Substitutions in an antibody Fv directed at glutaconyl-CoA decarboxylase subunit gamma

The target is glutaconyl-CoA decarboxylase subunit gamma from Eubacteriales: MKSYRITVNGNVYDVTVEETTGNEAATATHPVSNAGSVEIKSSVPGKIIAVEVSQGQAVKAGDTVVILESMKMEIPVVAPQDGTIASIAVSQGNNVENGAVLATMN

The starting Fv, with VH and VL each numbered sequentially: VH: QVQLVESGGGVVQPGRSLRLSCAASGFYVGNYNMHWVRQAPGKGLEWVAVIYAGDGKTYSVDSVKGRFTISRDNSKNTLFLQMNSLRAEDTAVYYCAKNKQARPYDAGMNVWGQGTTVTVSS VL: QSVLTQPPSVSAAPGQKVTISCSGSSSNIGAYDVSWYQQLPGTAPKLLIYDNNKRLSGIPDRFSGSKSGTSTTLGITGLQTGDEADYYCGTTDASTGDVVFGGGTKLTVL

Here is the predicted structure of the unmutated complex.
Amino acid sequence: MKSYRITVNGNVYDVTVEETTGNEAATATHPVSNAGSVEIKSSVPGKIIAVEVSQGQAVKAGDTVVILESMKMEIPVVAPQDGTIASIAVSQGNNVENGAVLATMN
Amino acid sequence: QVQLVESGGGVVQPGRSLRLSCAASGFYVGNYNMHWVRQAPGKGLEWVAVIYAGDGKTYSVDSVKGRFTISRDNSKNTLFLQMNSLRAEDTAVYYCAKNKQARPYDAGMNVWGQGTTVTVSS
Amino acid sequence: QSVLTQPPSVSAAPGQKVTISCSGSSSNIGAYDVSWYQQLPGTAPKLLIYDNNKRLSGIPDRFSGSKSGTSTTLGITGLQTGDEADYYCGTTDASTGDVVFGGGTKLTVL
Repeated sequence: MKSYRITVNGNVYDVTVEETTGNEAATATHPVSNAGSVEIKSSVPGKIIAVEVSQGQAVKAGDTVVILESMKMEIPVVAPQDGTIASIAVSQGNNVENGAVLATMN
Repeated sequence: QVQLVESGGGVVQPGRSLRLSCAASGFYVGNYNMHWVRQAPGKGLEWVAVIYAGDGKTYSVDSVKGRFTISRDNSKNTLFLQMNSLRAEDTAVYYCAKNKQARPYDAGMNVWGQGTTVTVSS
Repeated sequence: QSVLTQPPSVSAAPGQKVTISCSGSSSNIGAYDVSWYQQLPGTAPKLLIYDNNKRLSGIPDRFSGSKSGTSTTLGITGLQTGDEADYYCGTTDASTGDVVFGGGTKLTVL
């Protein structure tokens, strides 16, 4: 059994497929969001109050990627380098722990 | 919830000094580029100075170099503008402002205070 | 004189479209991202557009920004009487490290 992460019209889906004998089943495969080589992590626990970037967006070092609220303070999580956002792992309203991966980039 | 409040304005004679304060709430002043921007009566906006996030490097407009110093106190979450040798031309409303982005040389100021008025007259 | 040049005033009727231009140089608009601000009478400036063409959260989509070469433009469609204000462009100048603003444009809604 193989699992795939696919994107259809900007929506990401996880699907599983099972090989069958003598039958070419149409496989619902879509481009899978690829994790980038650089992880963008939270340095504190908190609640996501904004996601400021989209997948595929070009960013410069210091650009805000996510805004957290921790102890009633807004805390920006910024891109560590120039590059392109590869994946976003969080949405507004999510709670995250210290060290959580919020996004990836190349 | 994110807010900036300026204070310390007043009426002073030329050659005197004033110190402006800008109290921040809802964010840490050390995490963002912070600016002072002034506006003379009936005139446009004039940028005065910036202190950068992190390392705290500063820049200021030539007309105030040697006279004005921007600084911050991270423990009090407060931005300052020390204004020495004031001139009539320094008469303005002084705003503090927070950048949206933390990166150097960005100037998109997304949060502003309501301003404090400085009047320099004989 | 402002480093960035804006027309001193523009006017249009409610419901119409206006554009406000801002001209600079290769050291400022040509080098760094542009922001646009609205200043209603008696109030502090308010950021509308950042990074040339991105609207700040809460700004209606009838406000738009664009940049080409050393010029930038603020567009306002569906003009309302409440849009009557001064509008400023702003950016960083690479030659000095200073933030520079245009001289402002007064929008009158007739």

All structures and binding outcomes described here are computed predictions rather than measurements.

1. The VH Y32F and R103H variant is predicted to bind far worse than its parent, the starting design, and is dropped. Phenylalanine lacks the hydroxyl with which VH Tyr32 hydrogen-bonds to target Glu74, and histidine is a poor stand-in for VH Arg103 in its salt bridge with target Asp63. No reliable bound structure emerges, and either loss could be responsible.

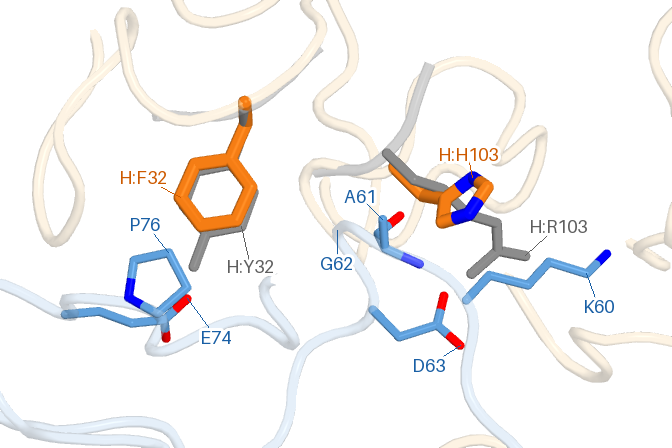
VH Y32F and R103H are overlaid on the parent's pose near target Asp63, Glu74 and Pro76, with old side chains gray, new ones orange and target residues blue. These views use one predicted model apiece and draw its polar contacts as dashes; some don't hold up in repeat predictions, and the text doesn't count them.

2. Checked in silico, VH Y28F with Y32A looks like a large downgrade. In the parent, VH Tyr28 rests against target Met73 and VH Tyr32 against target Pro76. The variant cannot be placed with confidence, perhaps because alanine gives up both the ring and the hydrogen bond to target Glu74.

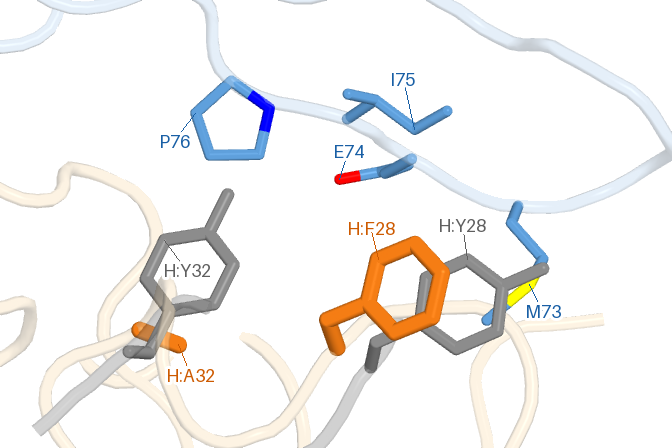
VH Y28F and Y32A are shown beside target Met73 through Pro76.

3. In predicted binding, the VH N31H and Q101R variant is improved, and it becomes the parent. VH His31 lies against target Pro76, as asparagine does. VH Arg101 trades glutamine's hydrogen bonds with target Thr64 for packing against Thr64 and Glu52 and a salt bridge to the latter. The pose shifts, and the VH Ala102 backbone gains hydrogen bonds to target Thr64. Charge pairing plausibly helps, although neither substitution is tested alone.

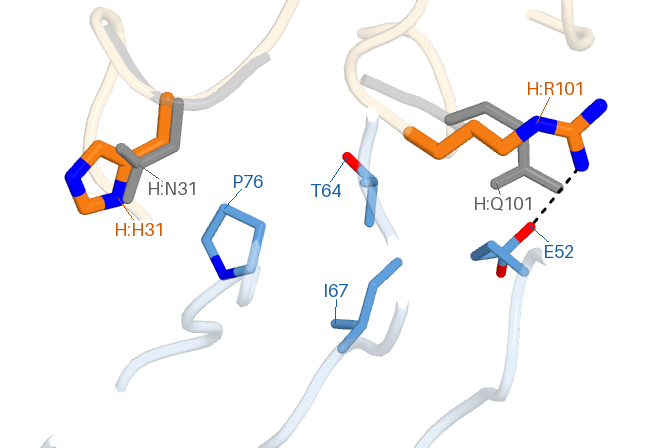
VH N31H and Q101R are shown near target Glu52, Thr64 and Pro76, with the old binder overlaid on the new pose.

4. The modelled affinity conferred by VH G26K and Y32R falls far below the parent's. VH Gly26 and Tyr32 both hydrogen-bond to target Glu74 in the parent, whereas the variant has no dependable pose. Arginine might seem a natural partner for glutamate, but it may be unable to reproduce the packing of a flat ring.

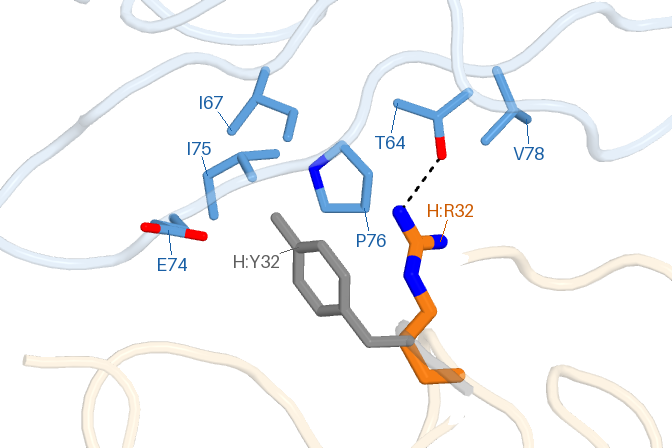
VH Y32R is shown with target Ile67, Glu74 and Pro76.

5. The VH G26H and Y28F variant is predicted to bind better and is kept as the parent. VH His26 preserves the main-chain hydrogen bond to target Glu74 and adds contact with target Lys72. VH Phe28 stays against target Met73 but lacks tyrosine's contact with Ile75 in this model. The added histidine contact is a reasonable, though unproven, source of the gain.

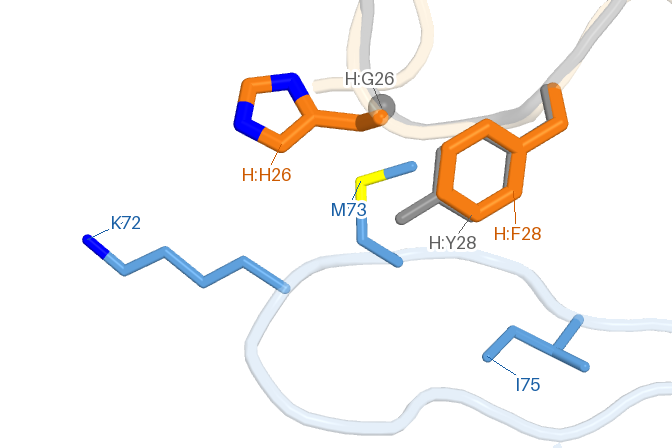
VH G26H and Y28F are shown with target Lys72, Met73 and Ile75.

6. Evaluated by computation, VH Y32K with R101L appears to be a severe setback. Lysine removes the ring lying on target Glu74 and Pro76, while leucine removes a charge paired with target Glu52. Without a trustworthy pose, these remain likely causes only.

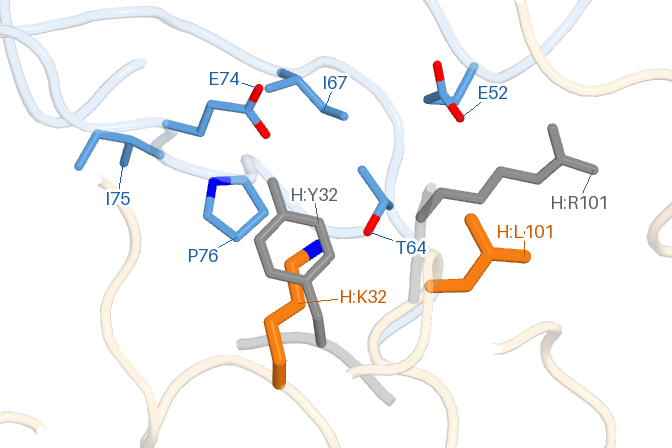
VH Y32K and R101L are shown with target Glu52, Thr64, Glu74 and Pro76.

7. Binding of the VH H26G and R101N variant is predicted to be greatly impaired. Glycine gives up the contact with target Lys72. The short, neutral VH Asn101 still meets target Thr64 but forms no salt bridge to Glu52, and neighboring VH Ala102 loses its bond to the target Thr64 backbone.

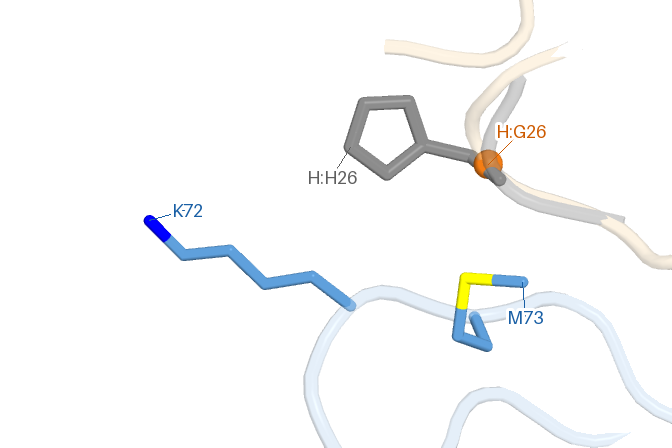
VH H26G is shown beside target Lys72 and Met73.

8. The affinity expected from VH F28H and Y32V trails the parent's by a wide margin. VH His28 maintains contact with target Met73, but VH Val32 makes no lasting contact. The salt bridge from VH Lys98 to target Glu74 also disappears, suggesting that the tyrosine helps organize the interactions around this glutamate.

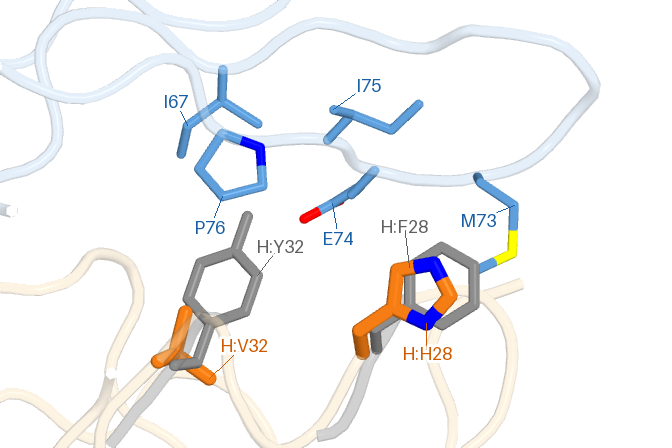
VH F28H and Y32V are shown with target Met73, Glu74 and Pro76.

9. The VH H26G and Y32F variant is predicted to bind worse and is set aside. VH Phe32 still covers target Pro76 but loses the hydrogen bond and packing with Glu74, while VH Gly26 cannot reach target Lys72. The ring alone seems to do only part of tyrosine's job, although the glycine could also account for the decline.

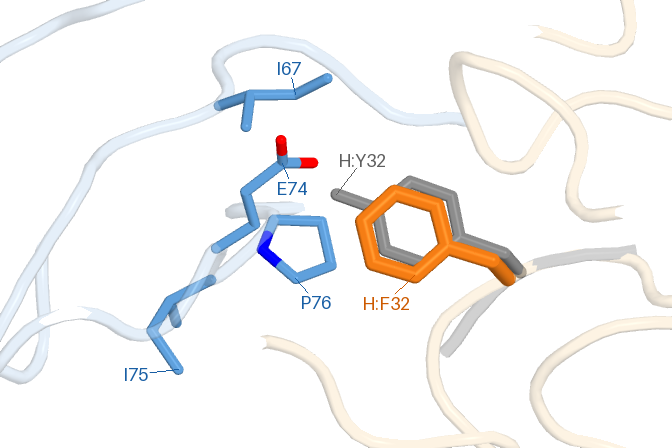
VH Y32F is shown with target Ile67 and Glu74 through Pro76.

10. Tested in silico, VH H26G with VL A31D looks like a downgrade. VL position 31 has no stable target contact with either side chain. The contact from VH position 26 to target Lys72 is lost, along with VH Val2 packing against target Glu74 and the bond between the VH Ala102 and target Thr64 backbones. New packing of VH Arg103 against target Asp63 apparently does not compensate.

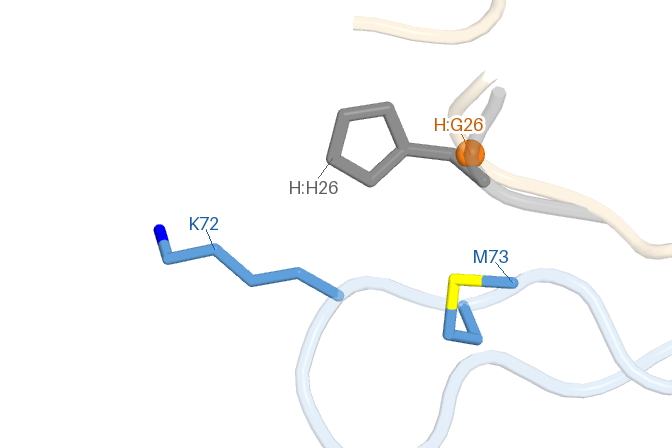
VH H26G is shown near target Lys72 and Met73.

11. In modelled binding, the VH Y32R and R101V variant is severely impaired, and no convincing complex forms. Valine cannot pair with target Glu52, and arginine again replaces the ring at target Glu74 and Pro76. Net charge is unchanged, which suggests that the placement and shape of side chains matter more here.

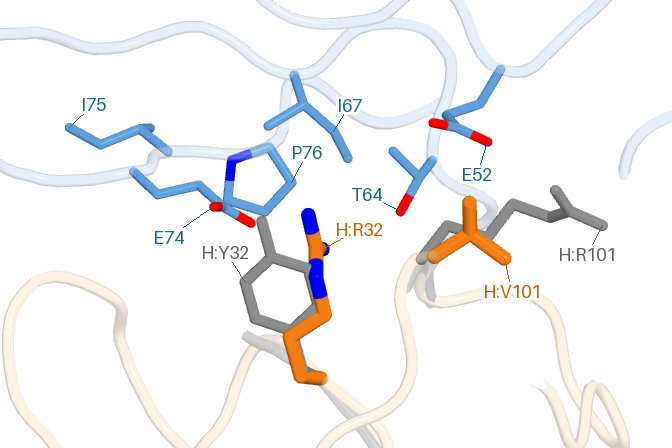
VH Y32R and R101V are overlaid on the parent's pose near target Glu52, Thr64, Glu74 and Pro76.

12. The computed affinity conferred by VH N33D and A102R exceeds the parent's, and both substitutions are carried forward. VH Arg102 retains alanine's backbone hydrogen bonds to target Thr64 and adds packing against target Gly62, in the same loop. VH position 33 has no persistent contact before or after. The longer side chain may help, but the pose also shifts, and either substitution could contribute.

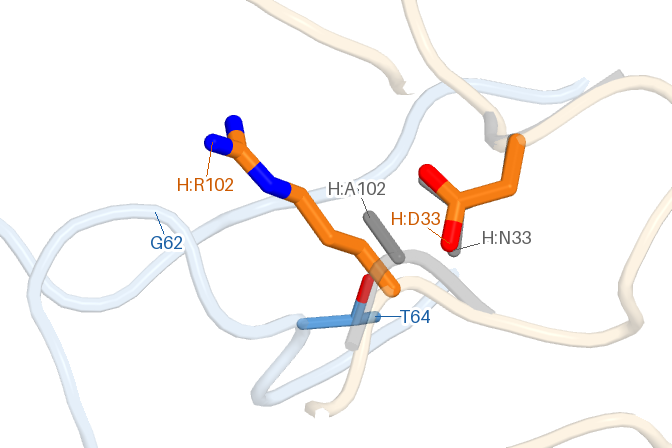
VH N33D and A102R are shown with target Gly62 and Thr64.

13. The VH Y52Q and K57N variant is expected to bind worse and is discarded. Neither of these CDR-H2 positions steadily touches the target in either design. The pose shifts, but direct contacts do not explain the loss.

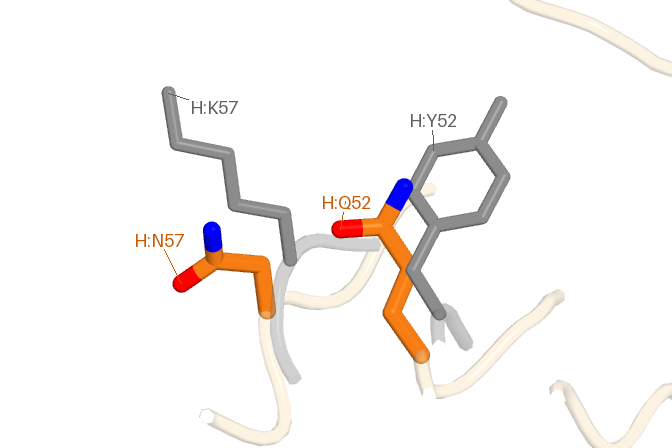
VH Y52Q and K57N are shown, with no target residue close enough to draw.

14. Assessed by computation, VH A53G with VL A94D looks like an upgrade, and this variant becomes the parent. Neither position holds a contact with the target before or after substitution, so the contacts leave this gain unexplained.

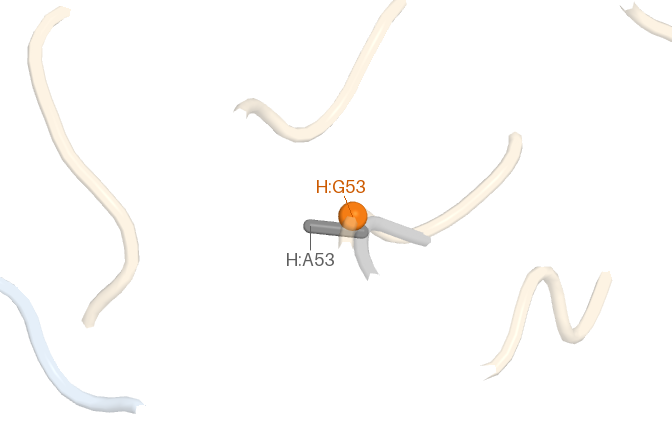
VH A53G is shown, with no target residue within drawing range.

15. Binding of the VH R101S and R103G variant is predicted to be much weaker. VH Ser101 still lies against target Glu52 and Thr64 but cannot form the salt bridge. VH Arg103 only grazes target Gln57 and Asp63 in this parent, so the charge lost at position 101 is the likelier cause.

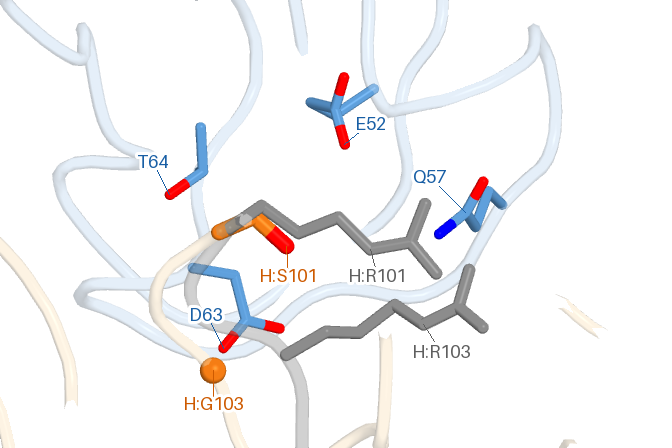
VH R101S and R103G are shown with target Glu52, Gln57, Asp63 and Thr64.

16. The predicted affinity with VH F27K and Y32N lags far behind the parent's, and the bound arrangement is uncertain. VH Phe27 merely brushes target Met73 and Glu74, though it may support its own loop. Asparagine at VH position 32 can form hydrogen bonds but lacks tyrosine's reach and its ring for covering target Pro76.

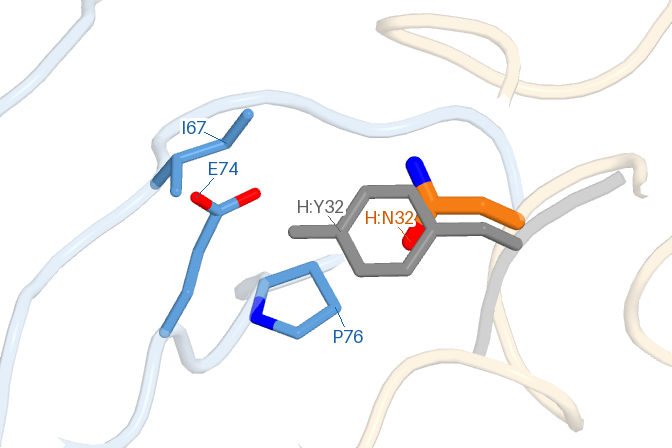
VH Y32N is overlaid on the parent's pose near target Ile67, Glu74 and Pro76.

17. The VH P104H and VL S57T variant binds worse in the model and is dropped. VH Pro104 sits against target Asp63, a contact histidine does not sustain, while VL Thr57 gains only a glancing contact with target Gln92. Proline's rigidity may also help hold CDR-H3 in shape.

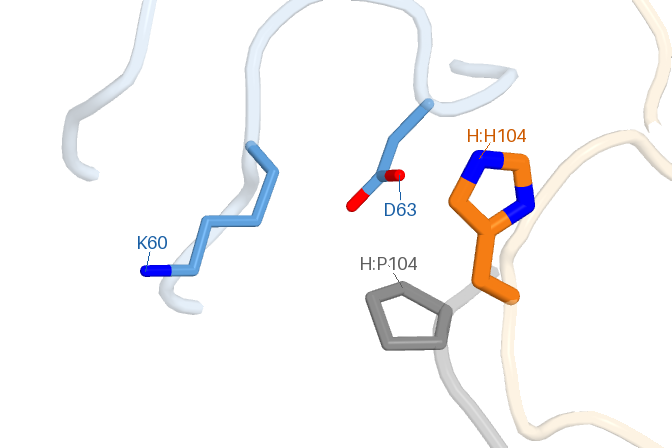
VH P104H is shown with target Lys60 and Asp63.

18. Checked in silico, VH H26V with R101N looks like a large downgrade. VH Val26 keeps the main-chain bond to target Glu74 but cannot replace the hydrogen bond that histidine makes, in this parent, to the target Lys72 backbone. VH Asn101 loses the salt bridge to target Glu52 and only skims the surface. VH Arg102 also loses its contact with target Gly62 and its bond to the Thr64 backbone, and VH Val2 leaves target Glu74.

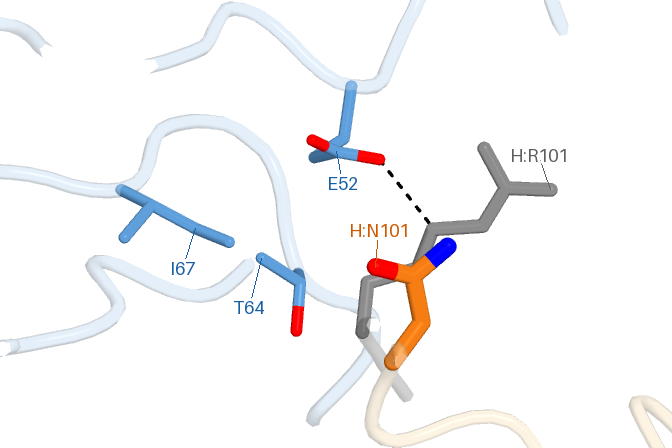
VH R101N is shown with target Glu52, Thr64 and Ile67.

The best design overall is variant 14, which has a confidently modelled interface and is predicted to bind far better than the start. It carries VH G26H, Y28F, N31H, N33D, A53G, Q101R and A102R, together with VL A94D.

Its sequence is: VH: QVQLVESGGGVVQPGRSLRLSCAASHFFVGHYDMHWVRQAPGKGLEWVAVIYGGDGKTYSVDSVKGRFTISRDNSKNTLFLQMNSLRAEDTAVYYCAKNKRRRPYDAGMNVWGQGTTVTVSS VL: QSVLTQPPSVSAAPGQKVTISCSGSSSNIGAYDVSWYQQLPGTAPKLLIYDNNKRLSGIPDRFSGSKSGTSTTLGITGLQTGDEADYYCGTTDDSTGDVVFGGGTKLTVL

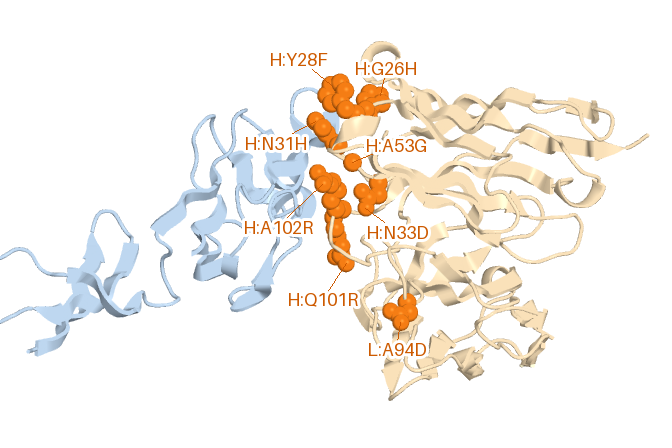
The final complex is shown with the target pale blue, the binder pale orange and side chains that differ from the start as orange spheres.

The predictions favor a binder that grips two patches of this target through VH. At the target strand spanning Met73 to Pro76, they favor VH Tyr32, whose hydroxyl bonds to Glu74 and whose ring covers Pro76. VH Lys98 and Val2 also meet target Glu74. Beside them, VH His26 bonds to the target backbone, and the rings of VH Phe28 and His31 cover nonpolar side chains.

At target Glu52 and the Gly62 to Thr64 loop, the predictions favor long, positive side chains at VH positions 100 and 101 to pair with the glutamate. VH Arg102 supplies backbone hydrogen bonds and packing, and VH Pro104 rests against target Asp63.

The changes to avoid are replacing VH Tyr32, even with a positive residue, putting a neutral residue in place of VH Arg101, and reducing VH His26 to glycine or valine. Each of these preferences is inferred from paired substitutions, and positions with no direct contact can also move predicted binding in either direction.